Engineer: The target is a bacterial toxin of the RelE family: MRIKWLRQALLDLDEVESYIARDNPVAAIGVVTKIVKMVSVLEKQPGLGRPGRVPGSKELVIPDTPFIVPYRVKDGLVQVLRVYHTSRRWPDNI

The starting binder is a nanobody: QVQLQESGGGLVQAGGSLRLSCAASGSTSNIKIMGWYRQAPGKQRELLASIYGTVVLYYADSVKDRFTISRDNAKNTVYLQINSLKPEDTAVYYCNSIRRLSPDAFTEYWGQGTQVTVSS

The two are predicted to dock like this:
């Protein structure tokens, strides 16, 4: 099952990189790479995430980071909805 | 301001290959997200591939295993290697980039496109 990063998820990923890069540019690219690699596993294992806060969604927990990746299966695609820091309030609209 | 210029299109026989290039110029320091789209006559624009820095984010099913996106950050240039071309790959190919202006604002840039024509 193919993975589609929705526009907001791409912008979230860029924000994660930029925030970390203020203090540690090498770590910023490392975290982004880890997020992208973990998300790519959903191509073969779309059920890997835990049930999400929004009905019909799942959440992929990124190991050793404070980030989670909400996603859904729709139109034959794994749609990546957001990249979210675990200490932030999840918005009601996706 | 960012300007995107595609190159490398042309006429090619089925089974052939092309390498498309997209050079970014202007205020390019914050450009991390770049991608390739195509649009055939009478069809909607289709996202083919996208890249964040040098990390590939996406390939469309229609082109997976035949197309490869890559990026030279030193030259602000993204490439699309398009192999095993088929007549249905005939389209105008567009480069796209997204630049974040602030936490809540972004700007999207498009090139003018390069024509790829695949003869049978």
């Amino acid at each position: 099952m193919r993975i589609k990063w929705l526009r907001q998820a791409l912008l979230d990923l860029d924000e994660v990189e930029s925030y970390i890069a203020r203090d540690n540019p090498v770590a910023a690219i490392g975290v982004v790479t880890k997020i992208v690699k973990m998300v790519s596993v959903l191509e073969k294992q779309p059920g890997l995430g835990r049930p999400g806060r929004v009905p019909g969604s799942k959440e992929l927990v990124i190991p050793d980071t404070p980030f989670i990746v909400p996603y859904r299966v729709k139109d034959g695609l794994v749609q990546v909805l957001r990249v979210y820091h675990t200490s932030r309030r999840w918005p009601d609209n996706i | 301001q960012v300007q995107l210029q595609e190159s490398g299109g042309g006429l090619v026989q089925a089974g052939g290959s092309l390498r498309l290039s997209c050079a970014a110029s202007g205020s390019t320091s914050n450009i991390k997200i770049m991608g390739w789209y195509r649009q055939a006559p009478g069809k909607q624009r289709e996202l083919l591939a996208s890249i964040y820095g040098t990390v590939v984010l996406y390939y469309a099913d229609s082109v997976k295993d035949r197309f490869t996106i890559s990026r030279d950050n030193a030259k602000n240039t993204v490439y699309l290697q398009i192999n095993s071309l088929k007549p249905e790959d005939t389209a105008v190919y567009y480069c796209n980039s997204i630049r974040r202006l602030s936490p809540d604002a972004f700007t999207e840039y498009w090139g003018q496109g390069t024509q790829v024509t695949v003869s049978s």

How does it sit on the target?

Analyst: It has no reliably predicted position. Every structure and binding effect here, however believable, is computed rather than measured. Residues are numbered sequentially along each chain, not by an antibody scheme.

Engineer: Does Y52W+F106Y compromise recognition of the target?

Analyst: No, predicted recognition improves, and this becomes the parent for the next variant. A definite pose appears, with Trp52 in CDR2 lying against the target's Leu13, Asp14, Glu17, Ile29 and Val32 and hydrogen bonding to Asp14. Tyr106 in CDR3 meets the target's Leu11 and hydrogen bonds to Arg7. Both rings offer a broad surface and a polar group, which may suit these partly greasy, partly charged helices.

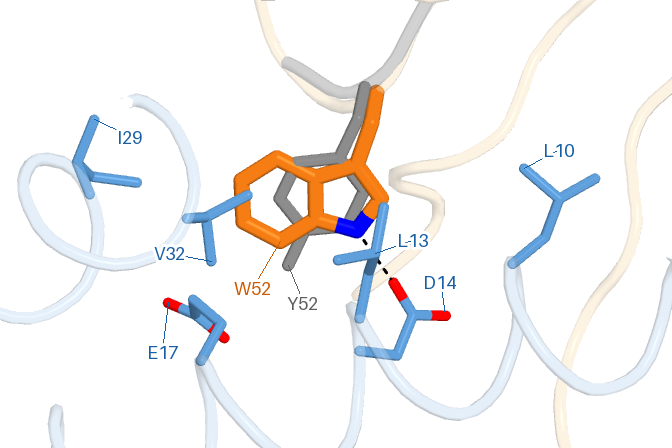
Y52W beside the target's Leu13, Asp14, Glu17, Ile29 and Val32, with the old side chain gray, the new one orange and target residues blue. These views use one predicted model apiece and draw its polar contacts as dashes; some don't hold up in repeat predictions, and the text doesn't count them.

Engineer: Could V56L+Y59L cost the binder some of its grip?

Analyst: Yes, the modelled grip loosens and the pose becomes uncertain, so the parent stays. In CDR2, Val56 only grazes the target's Val36 and Tyr59 has no consistent partner, so their contacts don't explain the loss.

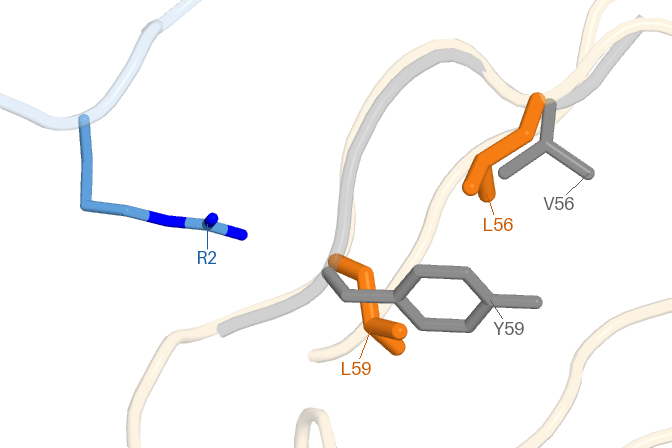
V56L and Y59L, shown with the target's Arg2.

Engineer: Is K32P+V55P a favourable change for binding?

Analyst: No, it is predicted to be strongly unfavourable and is dropped. In the parent, Lys32 in CDR1 rests on the target's Asp14, and Val55 in CDR2 on Val36. The variant has no dependable pose. Proline restricts the backbone and lacks an amide hydrogen, so either replacement could distort its loop.

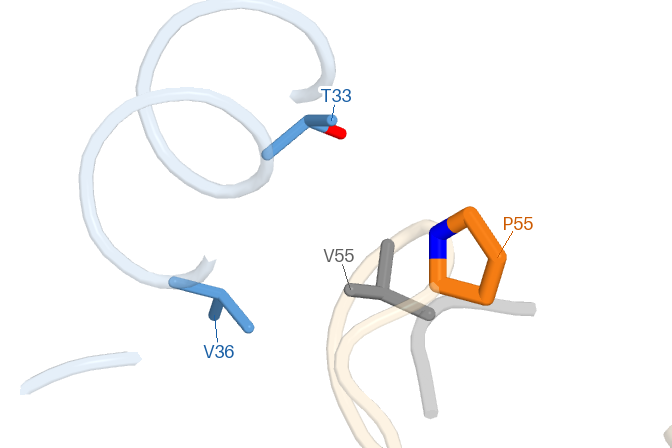
V55P near the target's Thr33 and Val36, with the variant laid onto the parent's pose.

Engineer: Consider Y58D+I98A. Does it raise, lower or preserve binding?

Analyst: It raises predicted binding, and both replacements carry forward. In CDR2, Tyr58 leans on the target's Ile3, whereas Asp58 sits against Trp5 and hydrogen bonds to its backbone. In CDR3, Ala98 keeps isoleucine's contact with the target's Arg7 but gives up Leu11. Arg7 trades its hydrogen bond with the binder's Tyr106 for bonds with Tyr37 and Asn96, perhaps because alanine leaves it room.

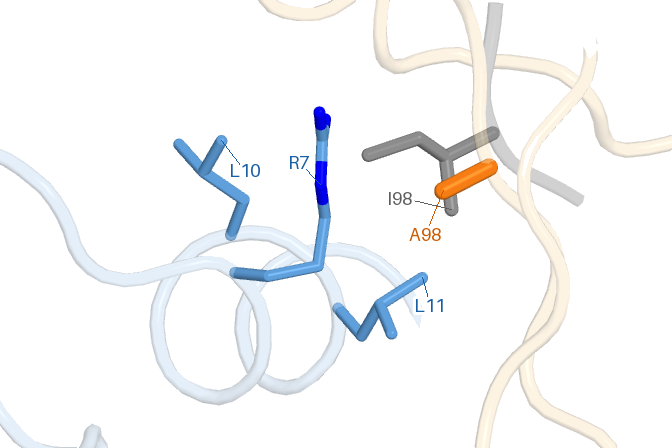
I98A beside the target's Arg7, Leu10 and Leu11.

Engineer: Is complex formation favoured or disfavoured by T54L+R100G?

Analyst: Heavily disfavoured in the prediction, so the parent stands. Thr54 in CDR2 has no regular contact, but Arg100 in CDR3 forms salt bridges with the target's Asp12 and Glu15, hydrogen bonds to Gln8 and touches Leu11, despite lying near the positive Arg82. No clear pose survives. Losing that network could matter, though the leucine could also be responsible.

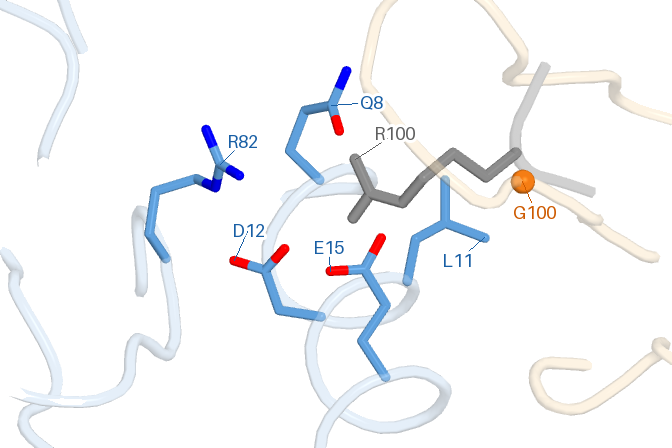
R100G near the target's Gln8, Leu11, Asp12, Glu15 and Arg82, with the variant laid onto the parent's pose.

Engineer: Does I33L+V55I+R100G compromise recognition?

Analyst: No, modelled recognition improves, making this the parent. Gly100 gives up the arginine's network, but its backbone hydrogen bonds to the target's Asp14 and Ser18, suggesting a closer approach to the helix. In CDR1, Leu33 keeps isoleucine's contacts with the target's Leu10 and Leu11 and adds Asp14. Position 55 shifts from the target's Val36 to Thr33. Arg100 is evidently dispensable in this combination, so its removal's effect seems to depend on the accompanying replacements.

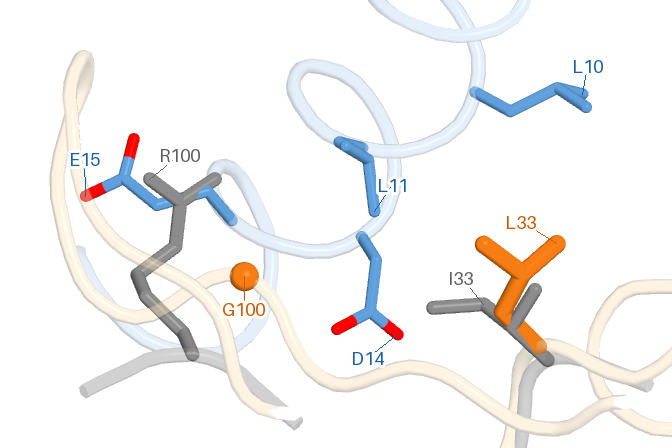
R100G and I33L beside the target's Leu10, Leu11, Asp14 and Glu15, with the old binder laid onto the new pose.

Engineer: Could W52Y+Y106F weaken the grip?

Analyst: Yes, the computed grip loosens, and neither is kept. Tyr52 hydrogen bonds to the target's Asp14 and Glu17 but loses tryptophan's contact with Ile29. Phe106 still rests on the target's Leu11, while the binder's Gly100 loses its bond to Ser18. The larger ring may bridge the helices better, although the missing hydroxyl at 106 could also count.

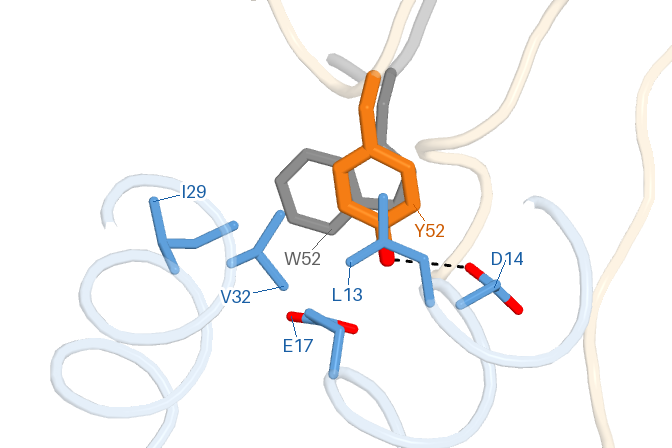
W52Y among the target's Leu13, Asp14, Glu17, Ile29 and Val32.

Engineer: Would D58S+Y106F be favourable for binding?

Analyst: No, the prediction is much worse, with no trustworthy pose, so the parent remains. Serine is shorter than aspartate and uncharged, and may not sustain the bond to the target's Trp5 backbone. Tyr106, which lies on the target's Leu11, also changes, so the blame cannot be assigned.

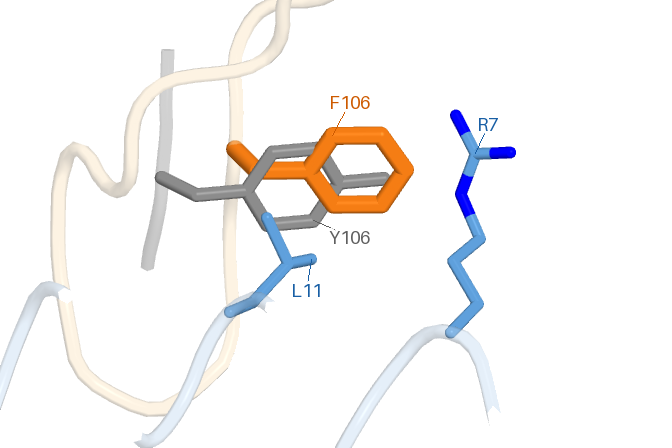
Y106F beside the target's Arg7 and Leu11.

Engineer: Take R99N+G100N. Does binding rise, fall or hold?

Analyst: Predicted binding falls sharply and the pose is unresolved, so both are discarded. In the parent's CDR3, Arg99 only brushes the target's Asp14 and Ser18, while the Gly100 backbone bonds to both. A side chain at 100 might obstruct that approach, and Asn99 removes a positive charge near an acidic surface.

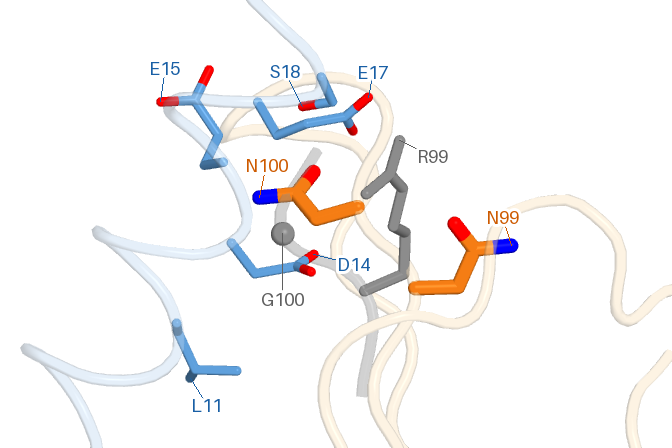
G100N and R99N near the target's Leu11, Asp14, Glu15, Glu17 and Ser18, with the variant laid onto the parent's pose.

Engineer: Does L57I+T107I favour or disfavour the complex?

Analyst: The model favours it, and it becomes the parent. In CDR2, Leu57 touches the target's Leu13 and Val36, yet Ile57 has no persistent contact, nor does either residue at 107 in CDR3. The benefit may be indirect: the binder's Trp52 now nestles against the target's Leu10 and Leu13 and hydrogen bonds to the Leu10 backbone, while packing less on Asp14.

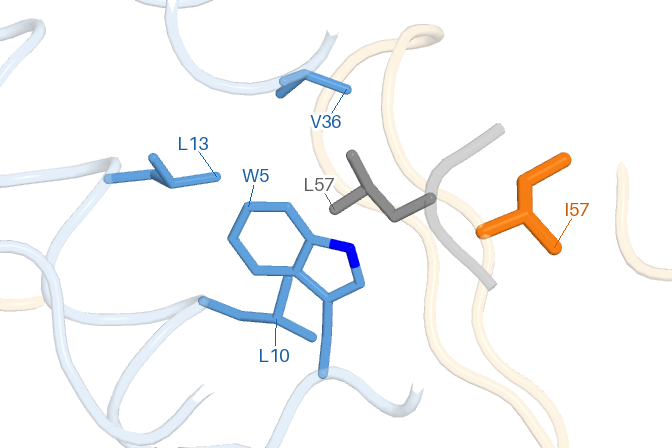
L57I near the target's Trp5, Leu10, Leu13 and Val36.

Engineer: Is recognition compromised by D58Y+Y59V?

Analyst: Yes, predicted recognition suffers, and the parent is retained. Asp58 by now has a salt bridge with the target's Lys4 alongside its Trp5 bond, and the Tyr59 backbone bonds to Lys4. Tyr58 merely skims the target's Ile3, and Val59 has no stable contact. The binder's Trp52 also loses Leu10. CDR2 appears to slip from the target's strand, despite new packing by Ile57.

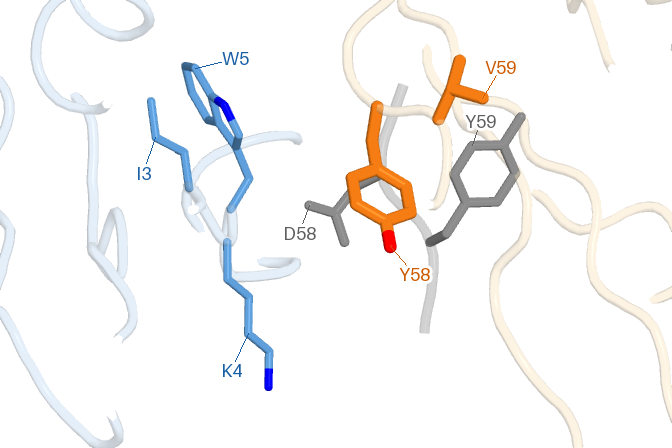
D58Y and Y59V beside the target's Ile3, Lys4 and Trp5.

Engineer: Could L101F+P103L cost some grip?

Analyst: No, the expected grip stays about the same, and the parent is unchanged. In CDR3, either residue at 101 hardly reaches the target's Glu15. Leu103 loses proline's packing on the target's Glu15 and Arg88 and its backbone bond to Arg82. The binder's Asp104 gains a salt bridge with Arg82 but nears the negative Asp12, so gains and losses may cancel.

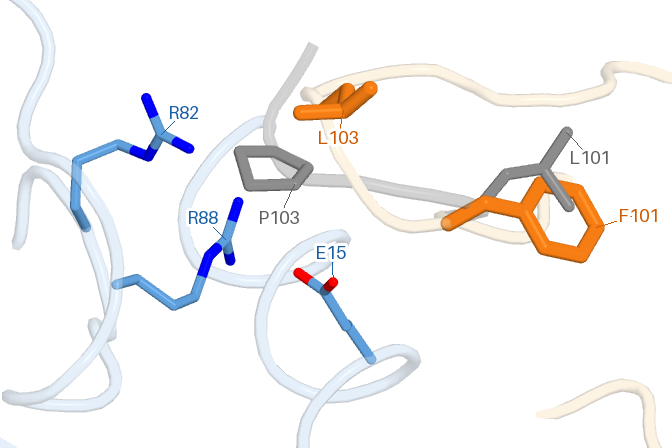
P103L and L101F near the target's Glu15, Arg82 and Arg88.

Engineer: Is L33I+S102G favourable?

Analyst: No, it is computed to be markedly unfavourable and is set aside. Ile33, like leucine, touches the target's Leu10 and Leu11, and position 102 in CDR3 stays marginal to Glu15. The binder's Trp52 loses its hydrogen bond to Asp14, and Pro103 its bond to Arg82, while Asp104 gains a salt bridge there. These shifts don't readily explain so large a drop.

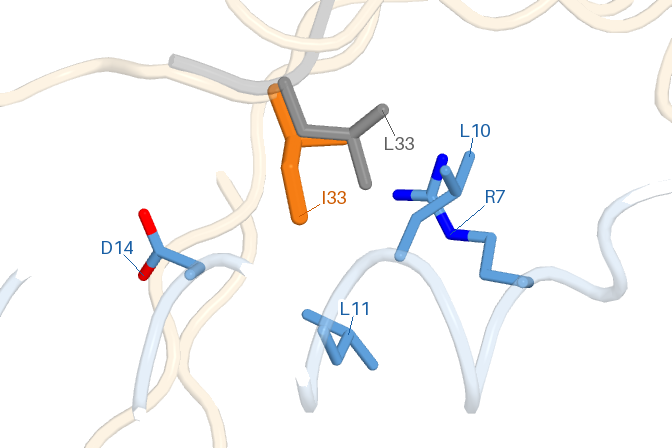
L33I beside the target's Arg7, Leu10, Leu11 and Asp14.

Engineer: Consider K32H+P103G. Is binding raised, lowered or preserved?

Analyst: Raised, by prediction, and both carry forward. His32, like lysine, sits just at the edge of the target's Asp14, Glu17 and Ile29. Gly103 gives up proline's packing and backbone bond. The binder's Arg99 gains a salt bridge with the target's Glu17, and Asp104 one with Arg82, though it again approaches Asp12. A more flexible CDR3 may let these charges pair up, but the histidine could contribute too.

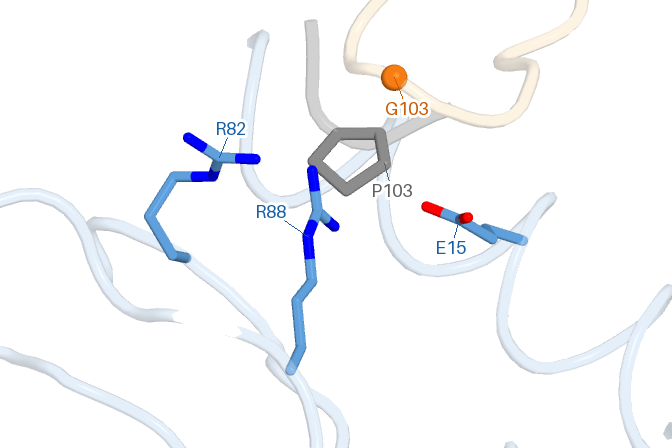
P103G near the target's Glu15, Arg82 and Arg88.

Engineer: Is complex formation favoured or disfavoured by L33F+Y59R+S102A?

Analyst: Strongly disfavoured in the model, so the parent holds. Phe33 keeps leucine's contact with the target's Leu10 but loses Leu11, Arg59 lacks the backbone bond to Lys4, and Ala102 loses serine's faint contact with Glu15. The binder's Trp52 parts from Leu10, and Val56 from Trp5. Both losses also accompany D58Y+Y59V, hinting that Tyr59 helps position CDR2.

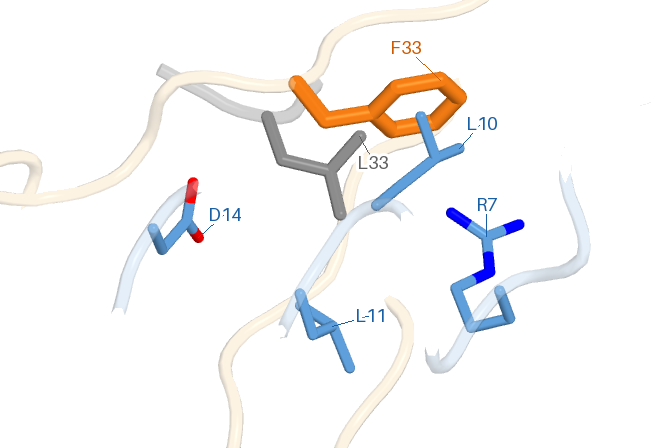
L33F beside the target's Arg7, Leu10, Leu11 and Asp14.

Engineer: Does A98K+G103H compromise recognition?

Analyst: Yes, predicted recognition declines, and neither is adopted. Ala98 only lightly touches the target here, whereas Lys98 presses on its Leu11 and Arg7, putting like charges together. Arg7 loses its hydrogen bonds to the binder's Tyr37 and Asn96, plausibly through crowding and repulsion. His103, like glycine, has little contact.

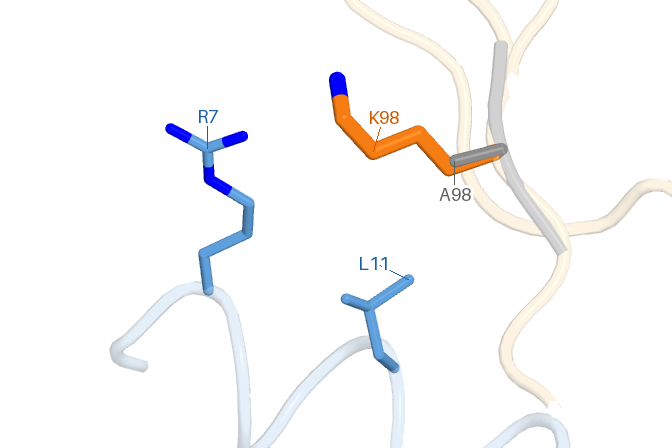
A98K beside the target's Arg7 and Leu11.

Engineer: Which design is best overall?

Analyst: The last parent, predicted to bind far better than the start, with a confidently modelled interface. It carries K32H+I33L+Y52W+V55I+L57I+Y58D+I98A+R100G+P103G+F106Y+T107I.

Its sequence is: QVQLQESGGGLVQAGGSLRLSCAASGSTSNIHLMGWYRQAPGKQRELLASIWGTIVIDYADSVKDRFTISRDNAKNTVYLQINSLKPEDTAVYYCNSARGLSGDAYIEYWGQGTQVTVSS

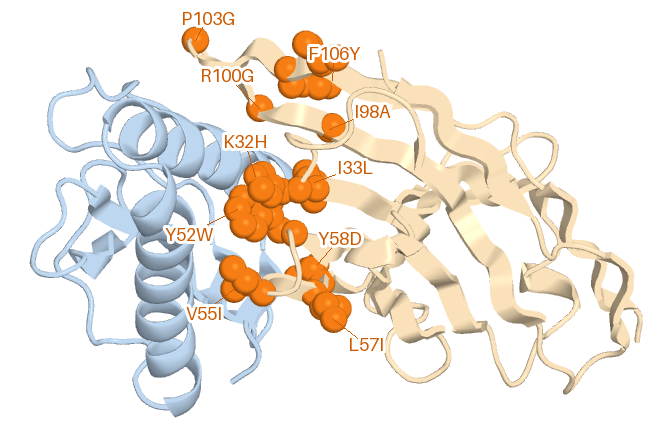
The whole final complex, with the target pale blue, the binder pale orange and side chains that differ from the start as orange spheres.

Engineer: What does this target want from a binder?

Analyst: The predictions favour hydrophobic cover for its helices: a large aromatic, Trp52, across the target's Leu10, Leu13, Ile29 and Val32, supported by the binder's Leu33, Ile55, Val56 and Tyr106. Along the target's first strand, they favour a short acidic Asp58 facing Lys4 and Trp5, with Tyr59 beside it.

They also favour complementary charges, with the binder's Arg99 facing Asp14 and Glu17, and its Asp104 facing Arg82 and Arg88. The target's Arg7 seems best served by a small residue at binder position 98 and polar partners in Tyr37, Asn96 and Glu108. Glycines at 100 and 103 suit the final CDR3.

The predictions argue against positive charge beside Arg7, prolines at 32 and 55 together, and replacing the final design's Leu33, Trp52, Asp58, Tyr59 or Tyr106. Since every variant combines replacements, these preferences remain inferences about residues working together.